Biochemist: The target is the pilus assembly protein PilZ from Desulfovibrio: MNSFEFSIGGEESARRAFRAQVPGLEVWVAEHDAAYSVKDVSATGLAVQTQGKPFKEGQSVHLDMMISKRLFISQLPCKVVRVLASGVVAFDFLELDRRQEARLDKLVLEVQKRSIAKKRTGLEED

The starting nanobody, numbered sequentially, is: EVQLVESGGGLVQAGDSLRLSCTASGRTSSIWTMAWFRQAPGKEREFVSVILLFKGRTDYADSVRGRFSISADSAKNTVYLQMNSLKPEDTAVYYCAVSDNPNWRGARPLSSYDHWGQGTQVTVSS

Backbone model:
């Protein structure tokens, strides 16, 4: 369920809270020479699935975000905020530059719009 | 399902060059790496070369470094192995393989590859 409600003054807050699931979304980490599948992404952070505990809480890292193995956003500055026993790792974005933020917002908004449209037409199977 | 077809093998003399190709078909969108392995009579199959399709990064076994070159043509779903300065010890069946493992450090082990071609014979006479 990806629906939300907001007031006029709450639109940015609701947008930043929405967590999108994007098929084919991955991040490349140069220090690891590896990619990780993104479980979800929002305006403020993302979560990935890992094995073997490659990240530590508090670690700063840059992530190259890819859609279908093509670079989408380069060098997102991130901080590891949580490492779960399941191997899921949560990141907060650090200060993004203007281009990074615009591309991220576009992605999240597009997924959010598709979620709203599905509920309006009654085509979503839940 | 992925199918791999190798071609370009043959009988050559020491010092000659050959170019192998491997064309992938079927469900190719999950492939991270394409590799060449070889197996000489009475020996185990060994790593020759690998390419990371996303970035074009390559690696080579020490025995072929500087003589062999791997490349890819994404428009044709084809990977090539240019083999120069061939030696009798390069005589083997050469196999193309693909992996959906996104970890580059896992690109050398035989166990990382789930889909293989039938192989093409390269024979280098002295």
């Amino acid at each position: 369920m990806n629906s939300f409600e907001f007031s006029i003054g709450g639109e940015e807050s609701a947008r930043r809270a929405f967590r999108a699931q994007v098929p084919g979304l991955e991040v490349w980490v140069a220090e690891h020479d590896a990619a990780y599948s993104v479980k979800d992404v929002s305006a403020t952070g993302l979560a990935v699935q890992t094995q073997g505990k490659p990240f530590k809480e508090g670690q700063s890292v840059h992530l190259d975000m890819m859609i279908s193995k093509r670079l989408f956003i380069s060098q997102l500055p991130c901080k590891v905020v949580r490492v779960l026993a399941s191997g899921v790792v949560a990141f907060d974005f650090l200060e993004l530059d203007r281009r990074q933020e615009a591309r991220l917002d576009k992605l999240v908004l597009e997924v959010q719009k598709r979620s709203i449209a599905k509920k309006r037409t009654g085509l979503e199977e839940d | 399902e992925v199918q791999l077809v190798e071609s370009g093998g043959g009988l050559v003399q020491a010092g000659d060059s050959l170019r192998l190709s491997c064309t992938a078909s079927g469900r190719t969108s999950s492939i991270w790496t394409m590799a060449w392995f070889r197996q000489a009579p009475g020996k185990e199959r060994e790593f020759v070369s690998v390419i990371l399709l996303f970035k074009g990064r390559t690696d080579y076994a020490d025995s072929v470094r500087g003589r062999f070159s791997i490349s890819a043509d994404s428009a044709k779903n084809t990977v090539y192995l240019q083999m120069n300065s061939l030696k009798p010890e390069d005589t083997a069946v050469y196999y193309c393989a693909v992996s959906d493992n996104p970890n580059w450090r896992g690109a050398r082990p035989l166990s990382s590859y789930d889909h293989w071609g039938q192989g093409t014979q390269v024979t280098v006479s002295s």

Structural biologist: Every structure here, and every gain, loss or lack of change, is computed rather than measured.

Biochemist: What happens with phenylalanine 54 to methionine plus lysine 55 to asparagine, in the binder's CDR2?

Structural biologist: The pair is predicted to be damaging. Both original residues rest against target Trp28, and Phe54 also meets Met66. The mutant has no reliable placement on the target. Losing the aromatic ring may matter, but the two effects can't be separated.

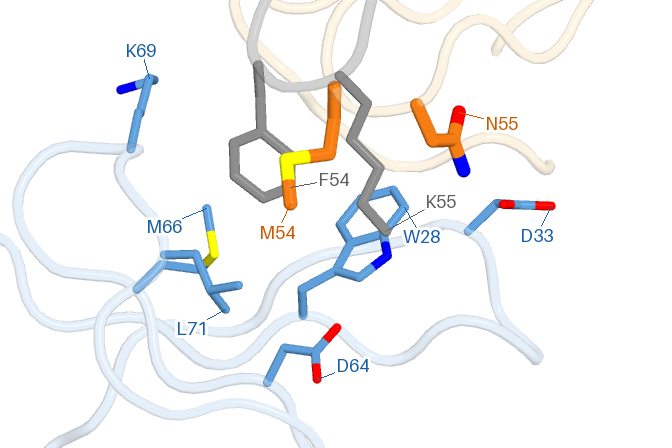
Phenylalanine 54 to methionine and lysine 55 to asparagine near target Trp28 and Met66, with old side chains gray, new ones orange and target residues blue. The close-ups each come from a single predicted structure, whose polar contacts are dashed; the discussion ignores those that don't recur across predictions.

Biochemist: And arginine 57 to aspartate, in the same loop?

Structural biologist: That is expected to hurt. Arg57 forms a salt bridge with target Asp33. Aspartate would set two negative charges together, which may explain why the mutant's position is uncertain.

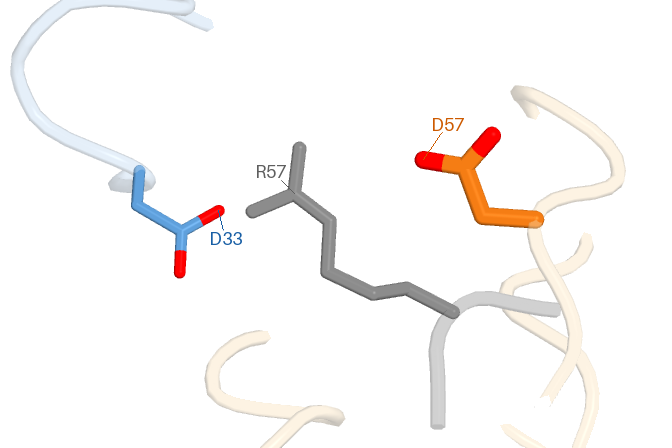
Arginine 57 to aspartate, with target Asp33.

Biochemist: What about arginine 105 to histidine, in CDR3?

Structural biologist: It is predicted to be neutral. Arg105 only grazes target His32 and Asp33, whereas histidine lies against Asp33 and hydrogen-bonds to it. The added contact brings no clear gain, so the starting sequence remains the working design.

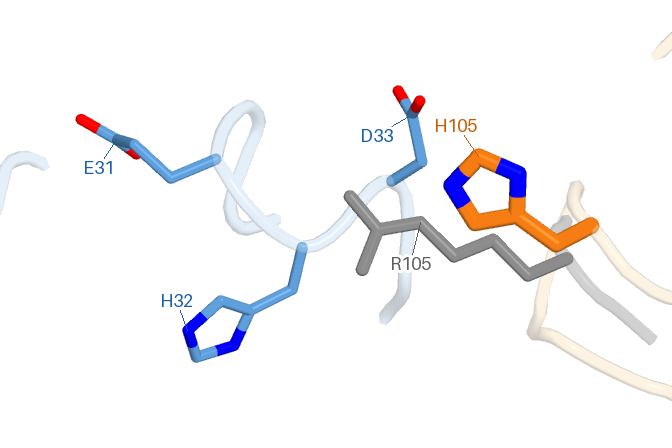
Arginine 105 to histidine, with target Glu31, His32 and Asp33.

Biochemist: Isoleucine 31 to serine in CDR1, together with arginine 57 to histidine?

Structural biologist: This mutant is less likely to bind, by the model, and finds no convincing pose. Ile31 just brushes target Lys69. Histidine, shorter than arginine and mostly uncharged, probably cannot sustain the bridge to Asp33, though either substitution could contribute.

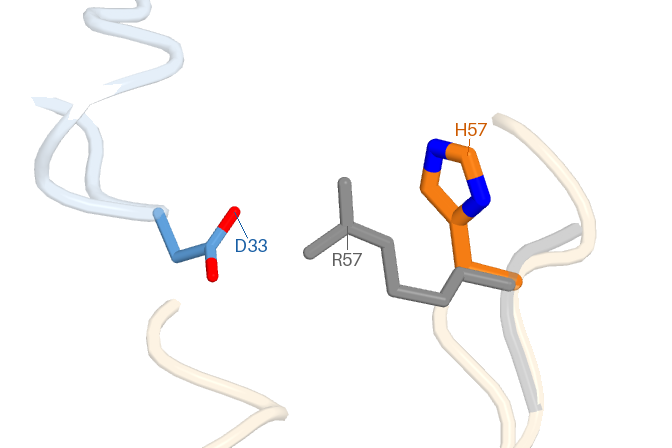
Arginine 57 to histidine, overlaid on the earlier pose, with target Asp33.

Biochemist: Arginine 57 to asparagine, alone?

Structural biologist: It is predicted to be deleterious, again without a dependable pose. Asparagine brings no repelling charge, which suggests that simply losing the long, positive partner for target Asp33 is costly.

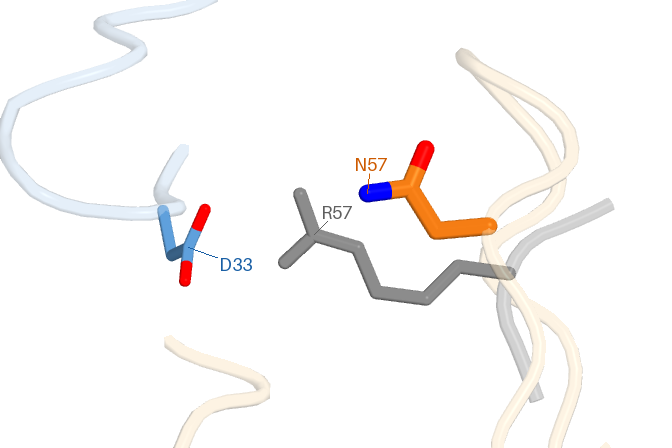
Arginine 57 to asparagine, with target Asp33.

Biochemist: How does leucine 52 to glutamine fare with phenylalanine 54 to isoleucine?

Structural biologist: Together they are expected to hurt. Binder Leu52 and Phe54 both cover target Trp28, and the model cannot place the mutant with confidence. A polar amide and a smaller, branched side chain plausibly suit that broad ring less well.

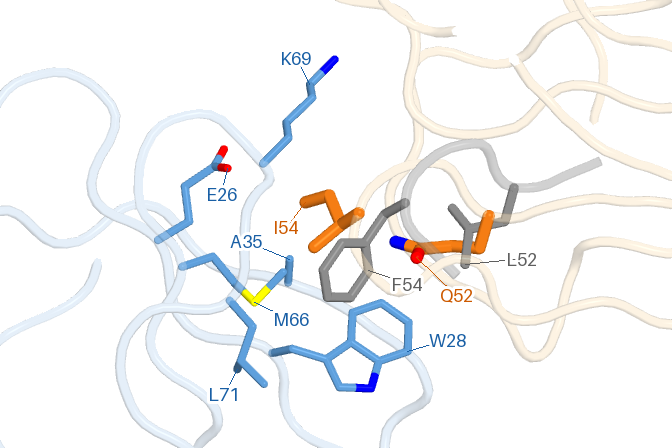
Leucine 52 to glutamine and phenylalanine 54 to isoleucine, near target Trp28 and Met66.

Biochemist: Asparagine 103 to tyrosine, in CDR3?

Structural biologist: The prediction is that it's damaging. Asn103 sits against target Ala34, between binder residues that make backbone hydrogen bonds to the same strand. A bulky ring might disturb that fit, but there is no trustworthy pose to check.

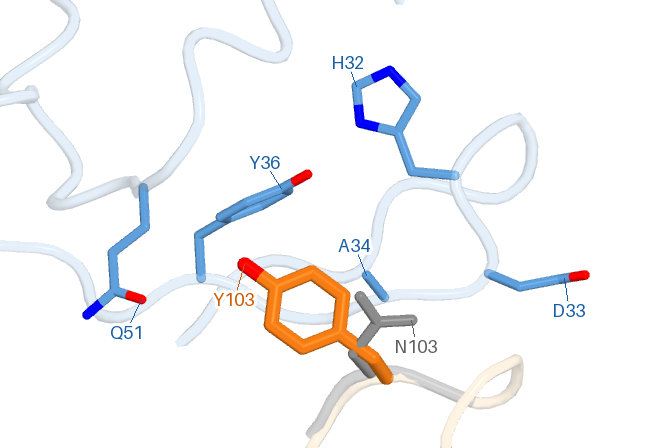
Asparagine 103 to tyrosine, with target His32, Asp33 and Ala34.

Biochemist: Phenylalanine 54 to tryptophan?

Structural biologist: This is predicted to be beneficial. Tryptophan keeps the contacts with target Trp28 and Met66 and extends to Leu71, although binder Lys55 loses touch with Trp28. The larger ring seems to cover the hydrophobic patch more fully. This mutant becomes the working design.

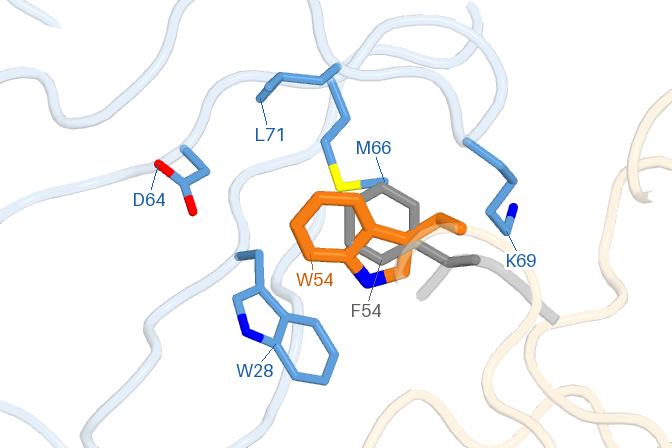
Phenylalanine 54 to tryptophan, with target Trp28, Met66 and Leu71.

Biochemist: Then tryptophan 54 to aspartate?

Structural biologist: That is predicted to be strongly deleterious, and the pose becomes unreliable. A small, charged side chain is presumably a poor replacement for a ring spanning target Trp28, Met66 and Leu71. Trp54 stays.

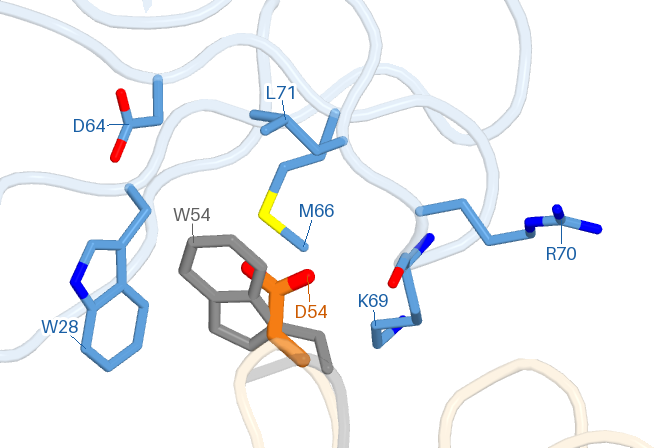
Tryptophan 54 to aspartate, overlaid on the earlier pose, with target Trp28, Met66 and Leu71.

Biochemist: Serine 30 to arginine, in CDR1?

Structural biologist: By the model, the mutant is much less likely to bind. Ser30 has only glancing contact with target Lys69. Arginine could add crowding or charge repulsion there, but with no settled pose that is conjecture.

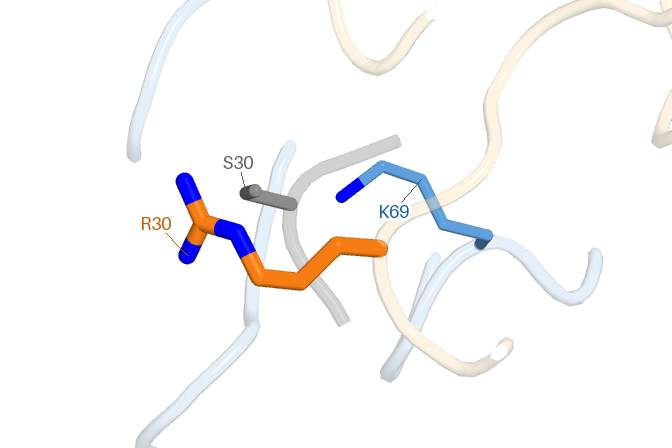
Serine 30 to arginine, with target Lys69.

Biochemist: Threonine 33 to serine in the binder's CDR1, along with arginine 57 to lysine?

Structural biologist: The combination is predicted to be advantageous, and both enter the working design. Lys57 preserves the salt bridge to target Asp33, consistent with a need for positive charge. Neither threonine nor serine at binder position 33 touches the target consistently. The contacts don't explain the gain, and neither substitution can take sole credit.

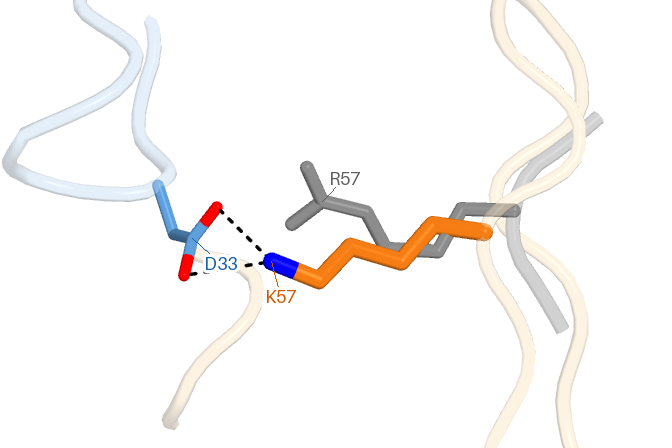
Arginine 57 to lysine, with target Asp33.

Biochemist: What does asparagine 103 to tyrosine do in this background?

Structural biologist: It is expected to hurt badly. As before, replacing the small residue beside target Ala34 leaves no credible pose, so the changes elsewhere apparently make no room for tyrosine.

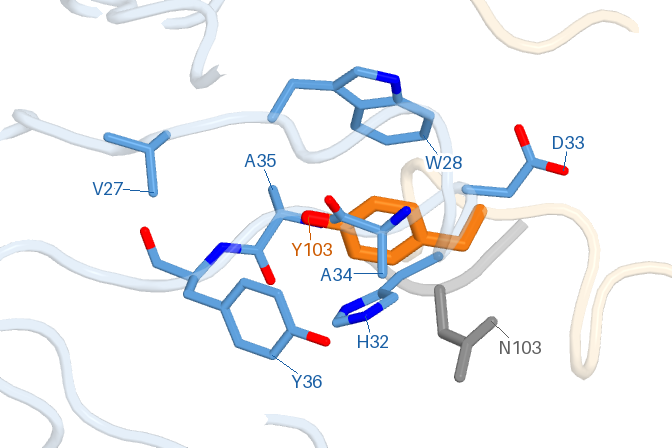
Asparagine 103 to tyrosine, overlaid on the earlier pose, with target Asp33, Ala34 and Ala35.

Biochemist: Serine 29 to tryptophan in CDR1, plus proline 102 to valine in CDR3?

Structural biologist: They are predicted to be very damaging. Ser29 makes a backbone hydrogen bond to target Lys69, while Pro102 nestles against Ala35 and bonds to it backbone to backbone. The mutant's placement is unresolved. Extra bulk at 29 or the loss of proline's rigidity could be responsible.

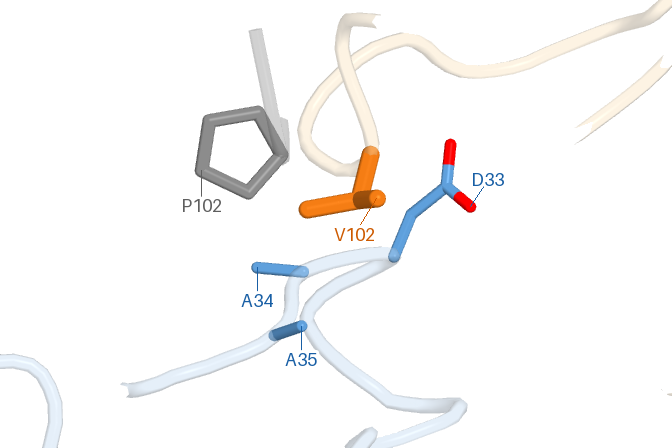
Proline 102 to valine, with target Asp33, Ala34 and Ala35.

Biochemist: Tryptophan 104 to isoleucine?

Structural biologist: The model makes binding far less likely and offers no firm pose. Binder Trp104 lies against target Asp33, and their backbones share a hydrogen bond. Isoleucine could in principle keep that bond, so the large ring probably supports the contact or the shape of CDR3.

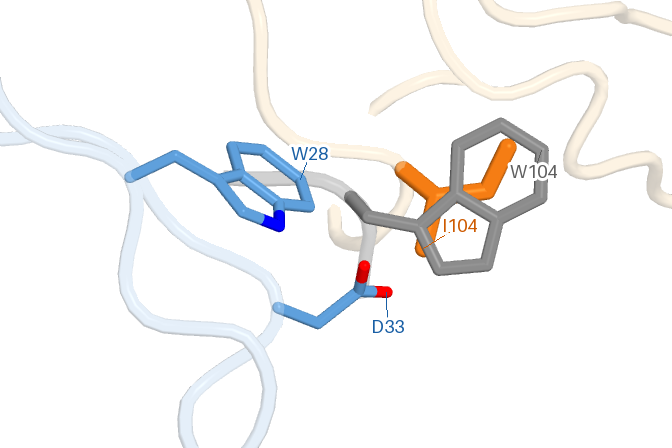
Tryptophan 104 to isoleucine, with target Trp28 and Asp33.

Biochemist: Serine 29 to tyrosine with leucine 52 to valine?

Structural biologist: This pair is predicted to be highly deleterious, with no clear docking position. Shorter valine may fall short of target Trp28, or tyrosine may distort the loop that bonds to Lys69. Neither position is changed on its own, so the cause stays open.

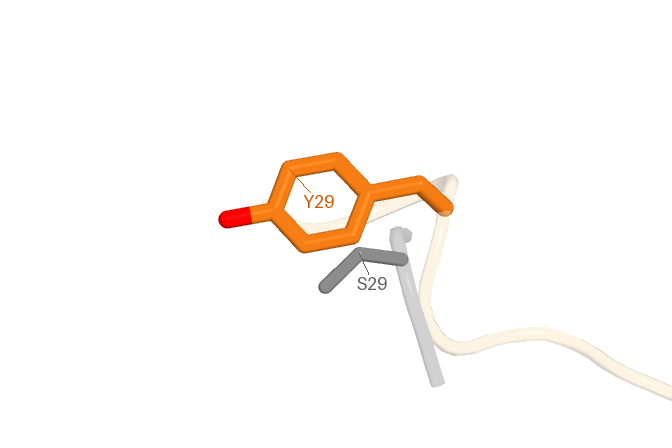
Serine 29 to tyrosine, overlaid on the earlier pose, with no target residue near enough to draw.

Biochemist: Isoleucine 31 to phenylalanine?

Structural biologist: That is expected to help, and it joins the working design. Like isoleucine, Phe31 only skims target Lys69. However, Lys69 trades its hydrogen bond with binder Ser29 for a salt bridge with Asp100 in CDR3. The benefit may therefore be indirect, through a small shift in the loops.

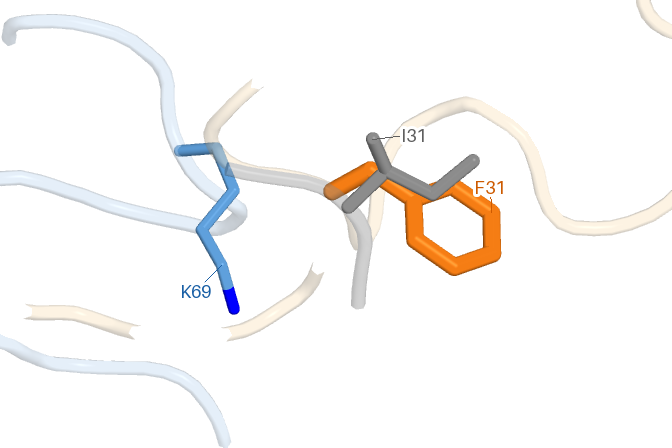
Isoleucine 31 to phenylalanine, with target Lys69.

Biochemist: Alanine 107 to glycine, in CDR3?

Structural biologist: It is predicted to be severely damaging, and the pose becomes doubtful. Ala107 has no lasting contact with the target, so contacts don't explain this. Glycine may make the loop too flexible.

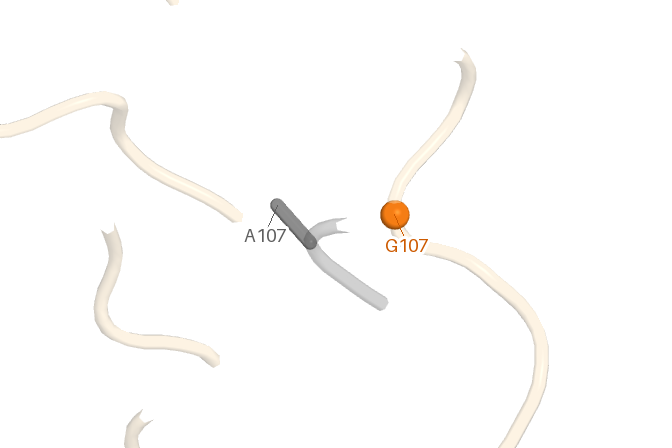
Alanine 107 to glycine, with no target residue near enough to draw.

Biochemist: Which design comes out best overall?

Structural biologist: The one carrying Phe31, Ser33, Trp54 and Lys57. It is predicted to be much more likely to bind than the start, though its interface is modelled with only moderate confidence. Its sequence is: EVQLVESGGGLVQAGDSLRLSCTASGRTSSFWSMAWFRQAPGKEREFVSVILLWKGKTDYADSVRGRFSISADSAKNTVYLQMNSLKPEDTAVYYCAVSDNPNWRGARPLSSYDHWGQGTQVTVSS

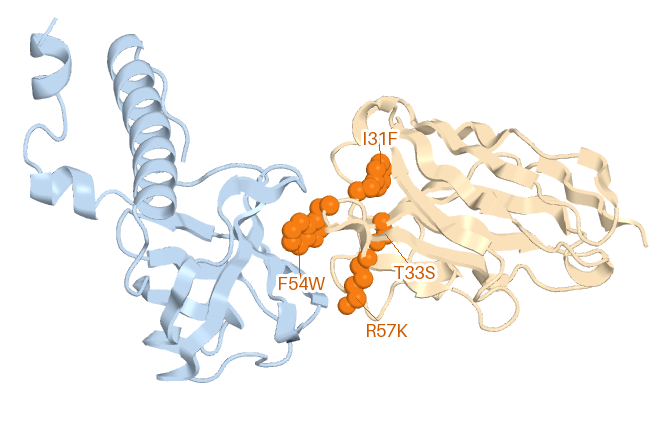
The final complex, with the target pale blue, the binder pale orange and side chains that differ from the start as orange spheres.

Biochemist: So what does this target want from a binder?

Structural biologist: The predictions favor broad hydrophobic cover for the strand surface around target Trp28 and Met66. Binder Trp32 and Leu52 contribute, and position 54 does best with tryptophan, which also reaches Asp64 and Leu71. They favor complementary charges too: a long, positive side chain at 57 for target Asp33, and binder Asp100 for Lys69, a pairing that appears with Phe31. In CDR3, Pro102 and Trp104 hold target Ala35 and Asp33 through packing and backbone hydrogen bonds.

They disfavor a small acid at binder position 54, neutral or negative residues at 57, arginine at 30, tyrosine at 103, isoleucine at 104 and glycine at 107. Bulky rings at 29 and replacements for Leu52 or Pro102 also look risky, though that evidence comes only from paired substitutions.